Fitting an antibody to a bacterial VOC domain protein

The binder, an antibody Fv, covered a surface of a bacterial VOC domain-containing protein that included an arginine-rich strand and loop, a helix, and the loop and strand following that helix. All structures and shifts in binding described here came from calculation, not experiment.

Target sequence: MFEERVKNLAGIDVPDLPPICQIGMVVPDLKEGARFYRMLLGISKWYCPVIKEFSCRFRGRPIDISVDIAVGYSGKTQVELIQYHGSDDNIYRAHPGEAGFGFHHFGVVVGNLEKSLETMSSLGIAPLQEGTLTYAGGGTTRFAYLDTMAKAGMILELIETKAFGFNLGMPRWLVSLGRITGDTVSVEAFKGGRS

Starting heavy and light chains: VH: QVQLQHSGGGLEQPGGSLRISCAASGFTVSDSEMSWVRQAPGKGLQWVSTISGKGGSTHYADSVRGRFTVSRDTSKNMVYLQMNSLRVEDTALYYCVKWDGYGTFWGQGTLVTVSS VL: DIQMTQSPATLSVSPGETVTLSCRASQSVSHYLAWYRHKAGQAPMILVSGALTRASGAPARFSGSGYGTEFTLTITSLQSEDFAVYYCLQTDANPYTFGQGTKVEVK

Computed backbone of the complex, before any changes:
């Protein structure tokens, strides 16, 4: 019952999380997803991170999956499209509704992922899936999808992205710069699925 | 219902070999991470080896690497631990463990004794 | 290798008491920690996974907390079956390592 969820959070220090800055979507095909959300949301520019390395754990175990990602912007809000590959259980597969397409999570960019995870642990909230992406141009993203569906009715993702040795988040200007550093390509140029 | 049934324990001399076995039911061994964990007399639990689910990659504790081999037979739904070049310190109760995120299902164990 | 240190080594308590067991890692293991109860003559039983999550089939009196290097297991209202040895296990890095155990015994 919802009353129990409120009671479970009562008397706990409120986390000092940054504002929600990302809406994550799971799509069956990255280019088709980009076309769809161009029509629906008016997002015409999509940036695909060039992922050099992806490591991921689900429910405490390393899993063998990969992801293709496209990001676009509605104002300051990043819309992230995720196409995953592989047969191992993972959060993109386990949590979306029957279609496996559409809204998946809210994302926040945090200054220190380890500290944020420690804070969430003190509230009884653990990650369900977490990992690291390393981009071709040297940027990195560490991420954690929190086990929040039962408690909050949604998946919350904590994100720590570093470029040039600094935690700069994922603003449009930085993602656009990735085209120069080799961290991103346009969705039209994206080759899908690592060979 | 997950069940893990041990066999193959016994007495060996140092330098000898022994194979212990774990018969699984209620799941397919190739779909799960499977481990061996041991407890020497008067000691705590020690992880020994793991065979991953779909990839079949193997990992070993330093104390057994090069001497022990974990393997499986999917057609018989069995996990094996081949123990070669046995030492007295390998004397322990050996548990077969199925992982469901963490080591969730344990067999009853089989005793391996190494003494001269 | 990551060393896991449990404290106390032995705890003498009466049934119905609430106890807290500690586990410390020599380096951060994030939340990759499990707790087990091991009664003599039985296989170990998982109580808590991922530092915080009570395992399926584990009694509601067990709860875990912690992150990084410091972890606790709390047992409320100890029952007769809870007089056993308790182990923590880290699975962040190979080799996986157990703590040396905490023996909970009747006073």
């Amino acid at each position: 019952m919802f009353e129990e969820r409120v009671k479970n959070l009562a008397g706990i220090d409120v986390p000092d999380l940054p504002p929600i800055c990302q809406i994550g979507m799971v799509v069956p095909d990255l280019k088709e997803g980009a076309r769809f959300y161009r029509m629906l949301l008016g997002i015409s520019k999509w940036y695909c991170p060039v992922i050099k390395e992806f490591s991921c754990r689900f429910r405490g175990r390393p899993i063998d999956i990969s992801v293709d990602i496209a990001v676009g912007y509605s104002g300051k809000t990043q819309v992230e499209l995720i196409q995953y590959h592989g047969s191992d259980d993972n959060i993109y597969r386990a949590h979306p509704g029957e279609a496996g397409f559409g809204f998946h999570h809210f994302g926040v960019v945090v200054g220190n992922l380890e500290k944020s995870l420690e804070t969430m642990s003190s509230l009884g909230i653990a990650p369900l899936q977490e990992g690291t992406l390393t981009y071709a141009g040297g940027g990195t993203t560490r991420f954690a999808y929190l086990d929040t569906m039962a408690k909050a009715g949604m998946i919350l993702e904590l994100i720590e992205t570093k470029a040039f040795g600094f935690n700069l988040g994922m603003p449009r200007w930085l993602v656009s710069l990735g085209r120069i550093t080799g961290d991103t390509v346009s969705v039209e140029a994206f080759k899908g699925g690592r060979s | 219902q997950v069940q893990l049934q041990h066999s193959g324990g016994g007495l060996e001399q140092p330098g000898g070999s022994l194979r212990i076995s774990c018969a699984a039911s209620g799941f397919t061994v190739s779909d799960s991470e499977m481990s061996w964990v041991r407890q020497a007399p008067g000691k705590g639990l020690q992880w020994v080896s793991t065979i991953s689910g779909k990839g079949g990659s193997t990992h070993y504790a330093d104390s057994v690497r090069g001497r022990f081999t974990v393997s499986r037979d999917t057609s018989k739904n069995m996990v094996y631990l081949q123990m070669n070049s046995l030492r007295v310190e390998d004397t322990a109760l050996y548990y077969c463990v199925k992982w469901d995120g963490y080591g969730t299902f344990w067999g009853q164990g089989t005793l391996v004794t190494v003494s001269s | 290798d990551i060393q896991m240190t449990q404290s106390p080594a032995t705890l003498s308590v009466s049934p119905g008491e609430t106890v807290t067991l500690s586990c410390r890692a020599s380096q951060s293991v994030s939340h990759y920690l499990a707790w087990y109860r091991h009664k003599a003559g039985q296989a170990p039983m998982i109580l808590v996974s991922g530092a915080l999550t009570r395992a399926s089939g584990a009694p509601a009196r067990f709860s875990g907390s912690g992150y990084g290097t410091e972890f606790t297991l709390t047992i409320t209202s100890l029952q007769s079956e809870d007089f056993a040895v308790y182990y923590c296990l880290q699975t962040d890095a190979n080799p996986y390592t157990f703590g040396q155990g905490t023996k909970v015994e009747v006073k």

Residues are numbered sequentially along each chain. At the start, light H31 and Y32 hydrogen-bonded to target E130, light T91 and D92 held target R57, and light L52, G66 and Y67 lay around target S121. Each variant was built on and compared with the best design so far, the parent.

The first change was light T91→Y in CDR-L3, where the backbone hydrogen-bonded to target R57. It was predicted to improve binding and was kept. The backbone bond remained, while heavy W99 and light Y96 engaged target R61 and heavy Y102 met target R59, although light L52 lost target A126. The larger ring may have helped seat the neighboring loops around the arginines.

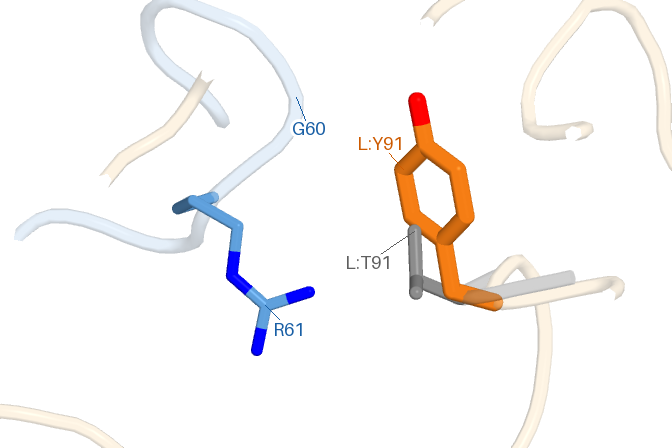
Light T91→Y near target G60 and R61, with the old side chain gray, the new one orange and target residues blue. In every panel, a dashed line is a polar contact in that particular model; the description keeps to bonds found in a majority of the models.

Light Y96→G removed a CDR-L3 ring that lay against target R61 and hydrogen-bonded to it. This variant ranked worse. Glycine made no lasting contact, and both the heavy E33 salt bridge to target R61 and the heavy Y102 contact with target R59 disappeared. The ring probably helped position R61 for its other partners.

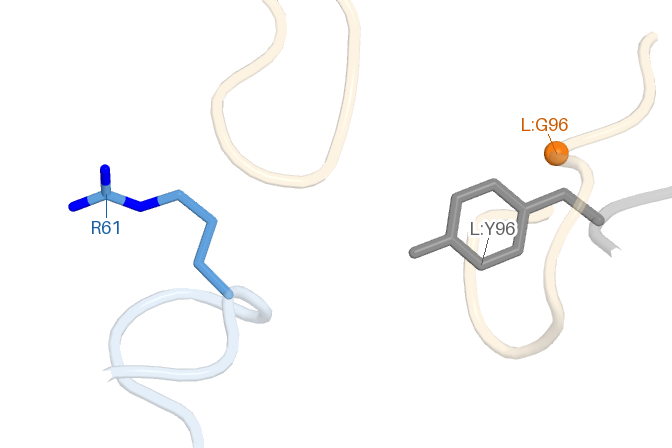
Light Y96→G beside target R61.

Heavy W99→P/light Y96→W replaced aromatic residues of CDR-H3 and CDR-L3 that both touched target R61. The calculation disfavored the pair. Light W96 still touched R61, without a hydrogen bond, but heavy P99 did not. New contacts, from light L52 to target A126 and a light D92 salt bridge to target R57, apparently could not compensate, though neither change was tested alone.

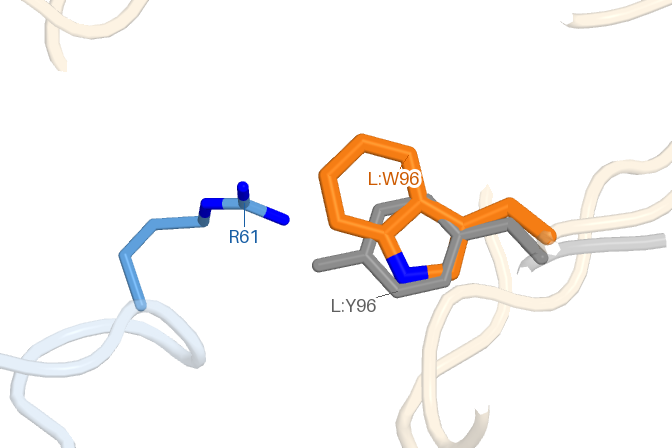
Light Y96→W beside target R61.

Heavy W99→Y/light Y91→T put a smaller ring at a contact with target R61 and reversed the first change, at the backbone bond to target R57. The variant ranked far worse. No reliable bound arrangement emerged, so its contacts could not be read. Giving up the earlier gain from light Y91 was a plausible contributor.

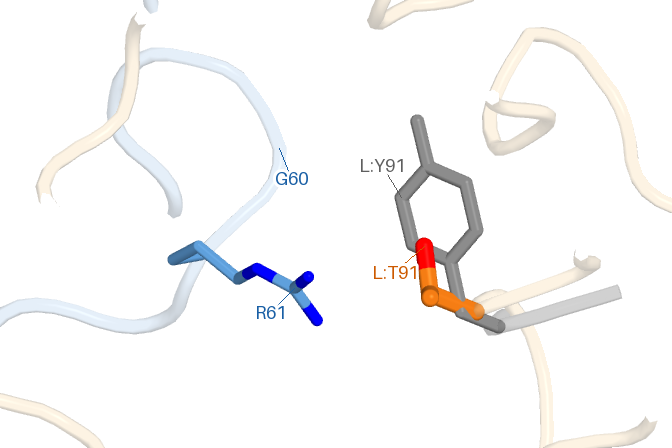
Light Y91→T near target G60 and R61.

Heavy E33→W exchanged the CDR-H1 acid that paired with target R61 for a bulky neutral ring. Binding was predicted to be greatly impaired. The tryptophan rested on target P62, while heavy W99 and light Y96 lost their interactions with target R61 and heavy Y102 left target R59. Lost charge and added bulk probably disrupted the whole arginine site.

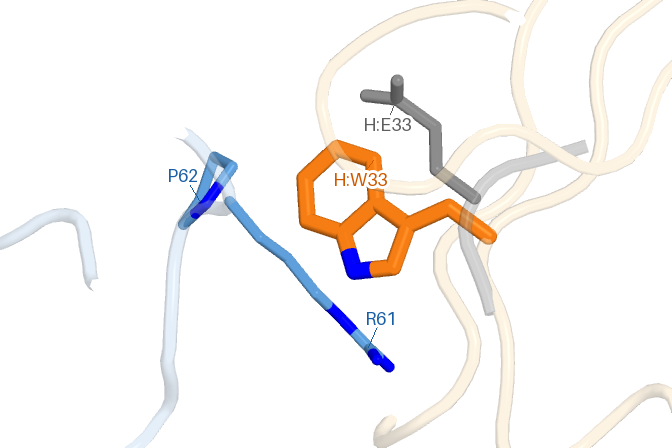
Heavy E33→W near target R61 and P62.

Heavy Y102→R altered the CDR-H3 residue lying against target R59. It underperformed in silico. The new arginine hydrogen-bonded to the R59 backbone but no longer made the ring's close contact, and a positive charge was probably a poor match for this already basic loop.

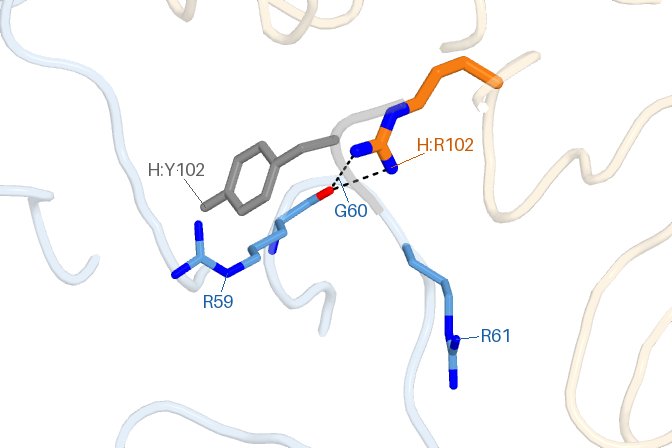
Heavy Y102→R near target R59, G60 and R61, with the old binder overlaid on the new pose.

Light L52→I shifted the branch point of a CDR-L2 side chain that touched target S121 and G124. The change was computed to be favorable and was carried forward. Isoleucine gave up S121 but covered target G124, I125 and A126. Since the two side chains are alike in size and hydrophobicity, a better fit to this loop was the likely cause.

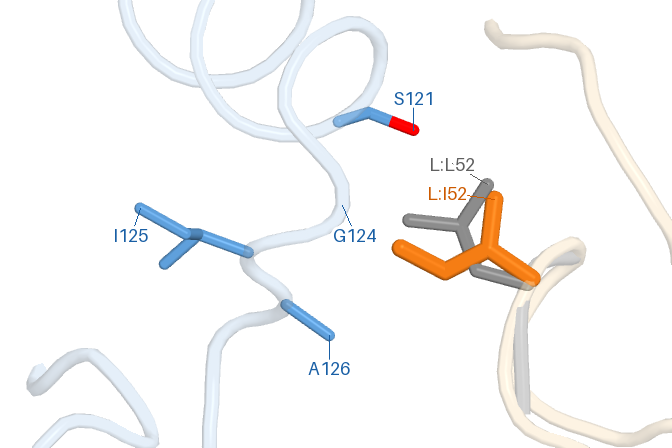
Light L52→I among target S121, G124, I125 and A126.

Heavy Y102→W/light Y32→T enlarged the ring on target R59 and removed a CDR-L1 ring that contacted target R57, G60 and E130, with a hydrogen bond to E130. The calculation strongly disfavored this variant. Heavy W102 stayed on R59, whereas light T32 only grazed R57. The lost light-chain contacts offered the readiest explanation, but the tryptophan could also have contributed.

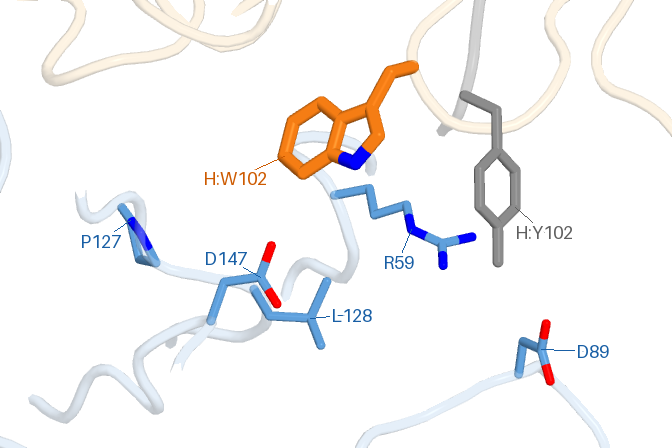
Heavy Y102→W near target R59, D89, P127, L128 and D147.

Light Y32→F/light T53→V removed the hydroxyl bonded to target E130 and made a CDR-L2 residue at the fringe of target A126 nonpolar. The pair outperformed the parent in silico and replaced it. Light F32 still covered target R57, G60 and E130, light V53 remained peripheral, and heavy Y102 gained a hydrogen bond to the target P127 backbone. The ring at light 32 thus seemed more important than its hydroxyl, although the gain could not be assigned to either change.

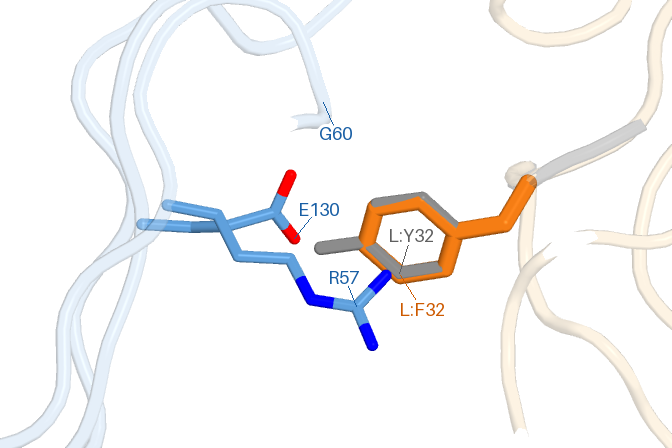
Light Y32→F among target R57, G60 and E130.

Light H31→Y/light D92→E enlarged a CDR-L1 residue that touched target P127 and hydrogen-bonded to target E130, and lengthened a CDR-L3 acid whose backbone bound target R57. The result ranked far worse. Yet these interactions all survived, and light Y31 also lay against E130, so the contacts did not explain the drop.

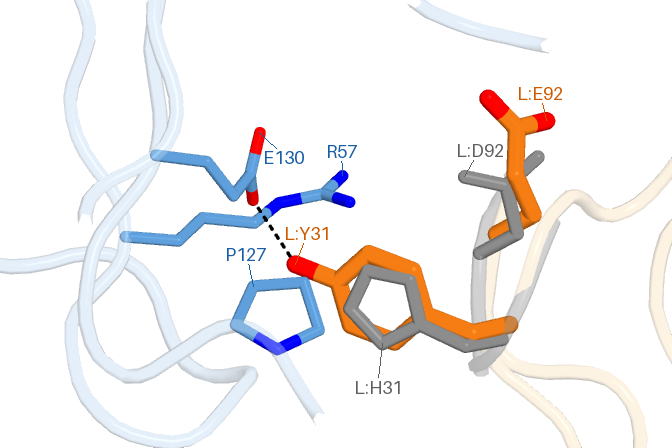
Light H31→Y/light D92→E near target R57, P127 and E130.

Heavy T104→E placed an acid at a CDR-H3 position with no persistent target contact. It was computed to be unfavorable. The glutamate formed a salt bridge with target R61, but heavy E33 and W99 lost that arginine, and heavy Y102 moved from target R59 to G60 and R61. The added acid seemed to compete with the existing site instead of reinforcing it.

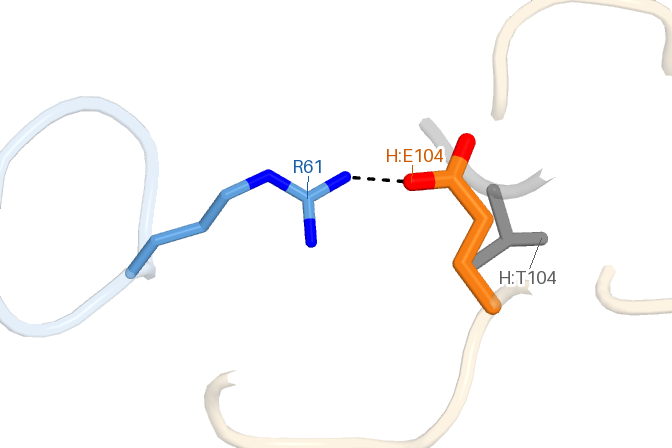
Heavy T104→E beside target R61.

Light V29→I slightly enlarged a CDR-L1 residue that sat clear of the target. Predicted binding was essentially unchanged, and the parent was retained. Isoleucine made no stable contact either, consistent with a conservative change outside the interface.

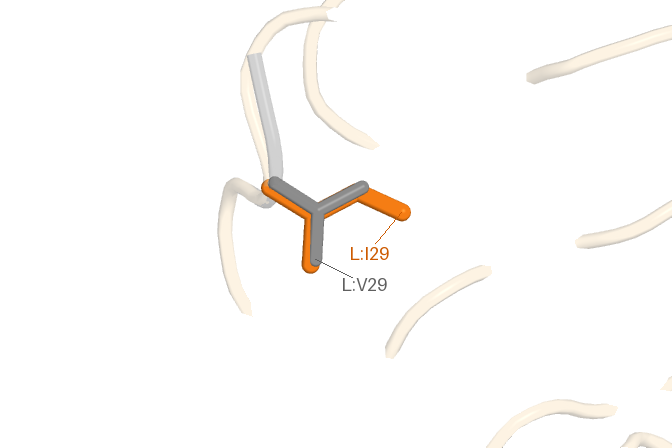
Light V29→I, with no target residue close enough to draw.

Light D92→L removed the charge from a residue whose backbone bound target R57. It ranked about level with the parent and was not adopted. The bond persisted, presumably because it did not need the side chain, though light F32 lost target E130 and light Y91 lost target G60.

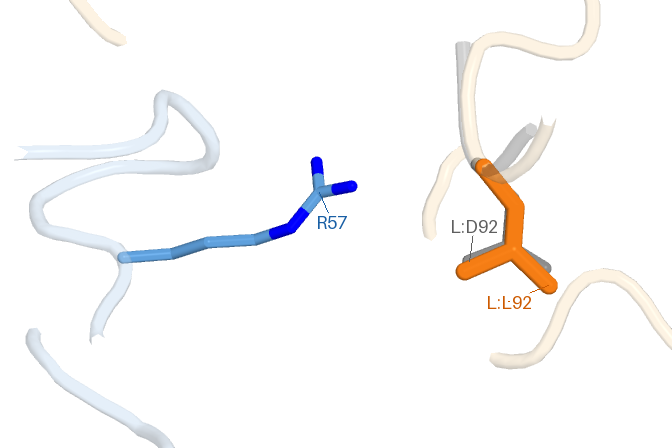
Light D92→L beside target R57.

Heavy Y102→F deleted the hydroxyl from a residue that now lay on target R59 and hydrogen-bonded to the backbones of R59 and target P127. This was predicted to impair binding. Phenylalanine made neither bond and scarcely reached R59, suggesting that the hydroxyl anchored the ring.

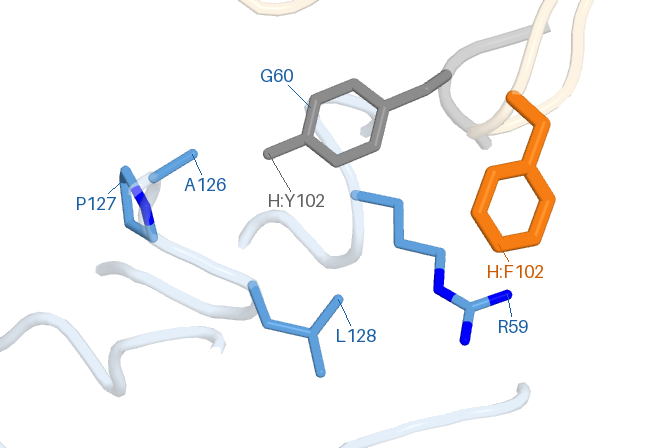
Heavy Y102→F near target R59, G60, A126, P127 and L128.

Heavy W99→Y/heavy G103→D changed the ring on target R61 and put an acid at a CDR-H3 position without lasting target contact. The calculation favored the pair, which became the parent. Heavy Y99 stayed on R61, heavy D103 found no steady partner, and light Y96 lost its hydrogen bond to R61. These contacts did not account for the gain; aspartate might have restrained the loop or complemented the basic surface from a distance. Tyrosine at heavy 99, also present in the variant that had lacked a reliable pose, was evidently acceptable here.

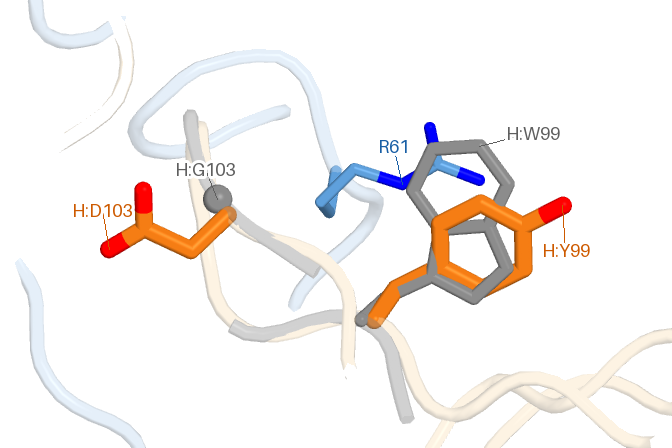
Heavy W99→Y/heavy G103→D near target R61.

Heavy E33→D/light V53→L shortened the acid paired with target R61 and enlarged the residue skimming target A126. The combination underperformed in silico. Heavy D33 kept the salt bridge, light L53 settled on A126, and light D92 formed a salt bridge with target R57, but heavy Y102 lost its bond to target P127. That loss may have outweighed the additions, with either change responsible.

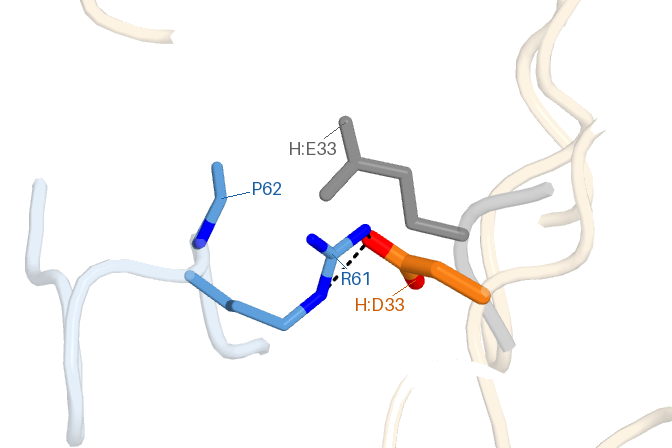
Heavy E33→D near target R61 and P62.

The best design therefore carried heavy W99→Y/G103→D and light Y32→F/L52→I/T53→V/T91→Y. It ranked far better than the starting antibody, and its interface was predicted with confidence.

Final heavy and light chains: VH: QVQLQHSGGGLEQPGGSLRISCAASGFTVSDSEMSWVRQAPGKGLQWVSTISGKGGSTHYADSVRGRFTVSRDTSKNMVYLQMNSLRVEDTALYYCVKYDGYDTFWGQGTLVTVSS VL: DIQMTQSPATLSVSPGETVTLSCRASQSVSHFLAWYRHKAGQAPMILVSGAIVRASGAPARFSGSGYGTEFTLTITSLQSEDFAVYYCLQYDANPYTFGQGTKVEVK

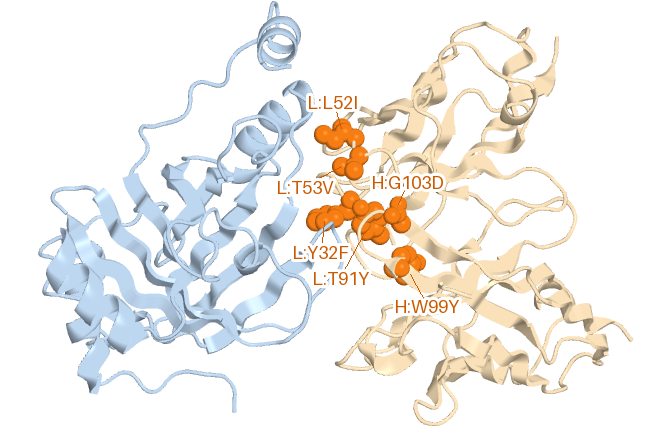
The final complex, with the target pale blue, the binder pale orange and side chains that differ from the start as orange spheres.

For this target, the predictions favor surrounding the arginines with aromatic rings and a well-placed acid. Target R61 is best served by glutamate at heavy 33 and a ring at heavy 99, with tyrosines at light 91 and 96 nearby. Tyrosine at heavy 102 spans target R59 and P127. Target R57 takes a ring at light 32 and backbone bonds from light 91 and 92, while histidine at light 31 hydrogen-bonds to target E130, and isoleucine at light 52 suits the target loop from G124 to A126. Light G66 and Y67 on the target helix, and heavy K54 against target D64, S87 and D88, complete the modelled interface but were never varied.

The predictions argue against tryptophan at heavy 33, a competing acid at heavy 104, and arginine or phenylalanine at heavy 102. They also disfavor glycine at light 96 and, on the evidence of paired changes only, proline at heavy 99, threonine at light 32, and tyrosine at light 31 with glutamate at light 92. A new salt bridge or hydrogen bond was not enough to improve predicted binding when it came at the expense of the existing contacts around target R59 and R61.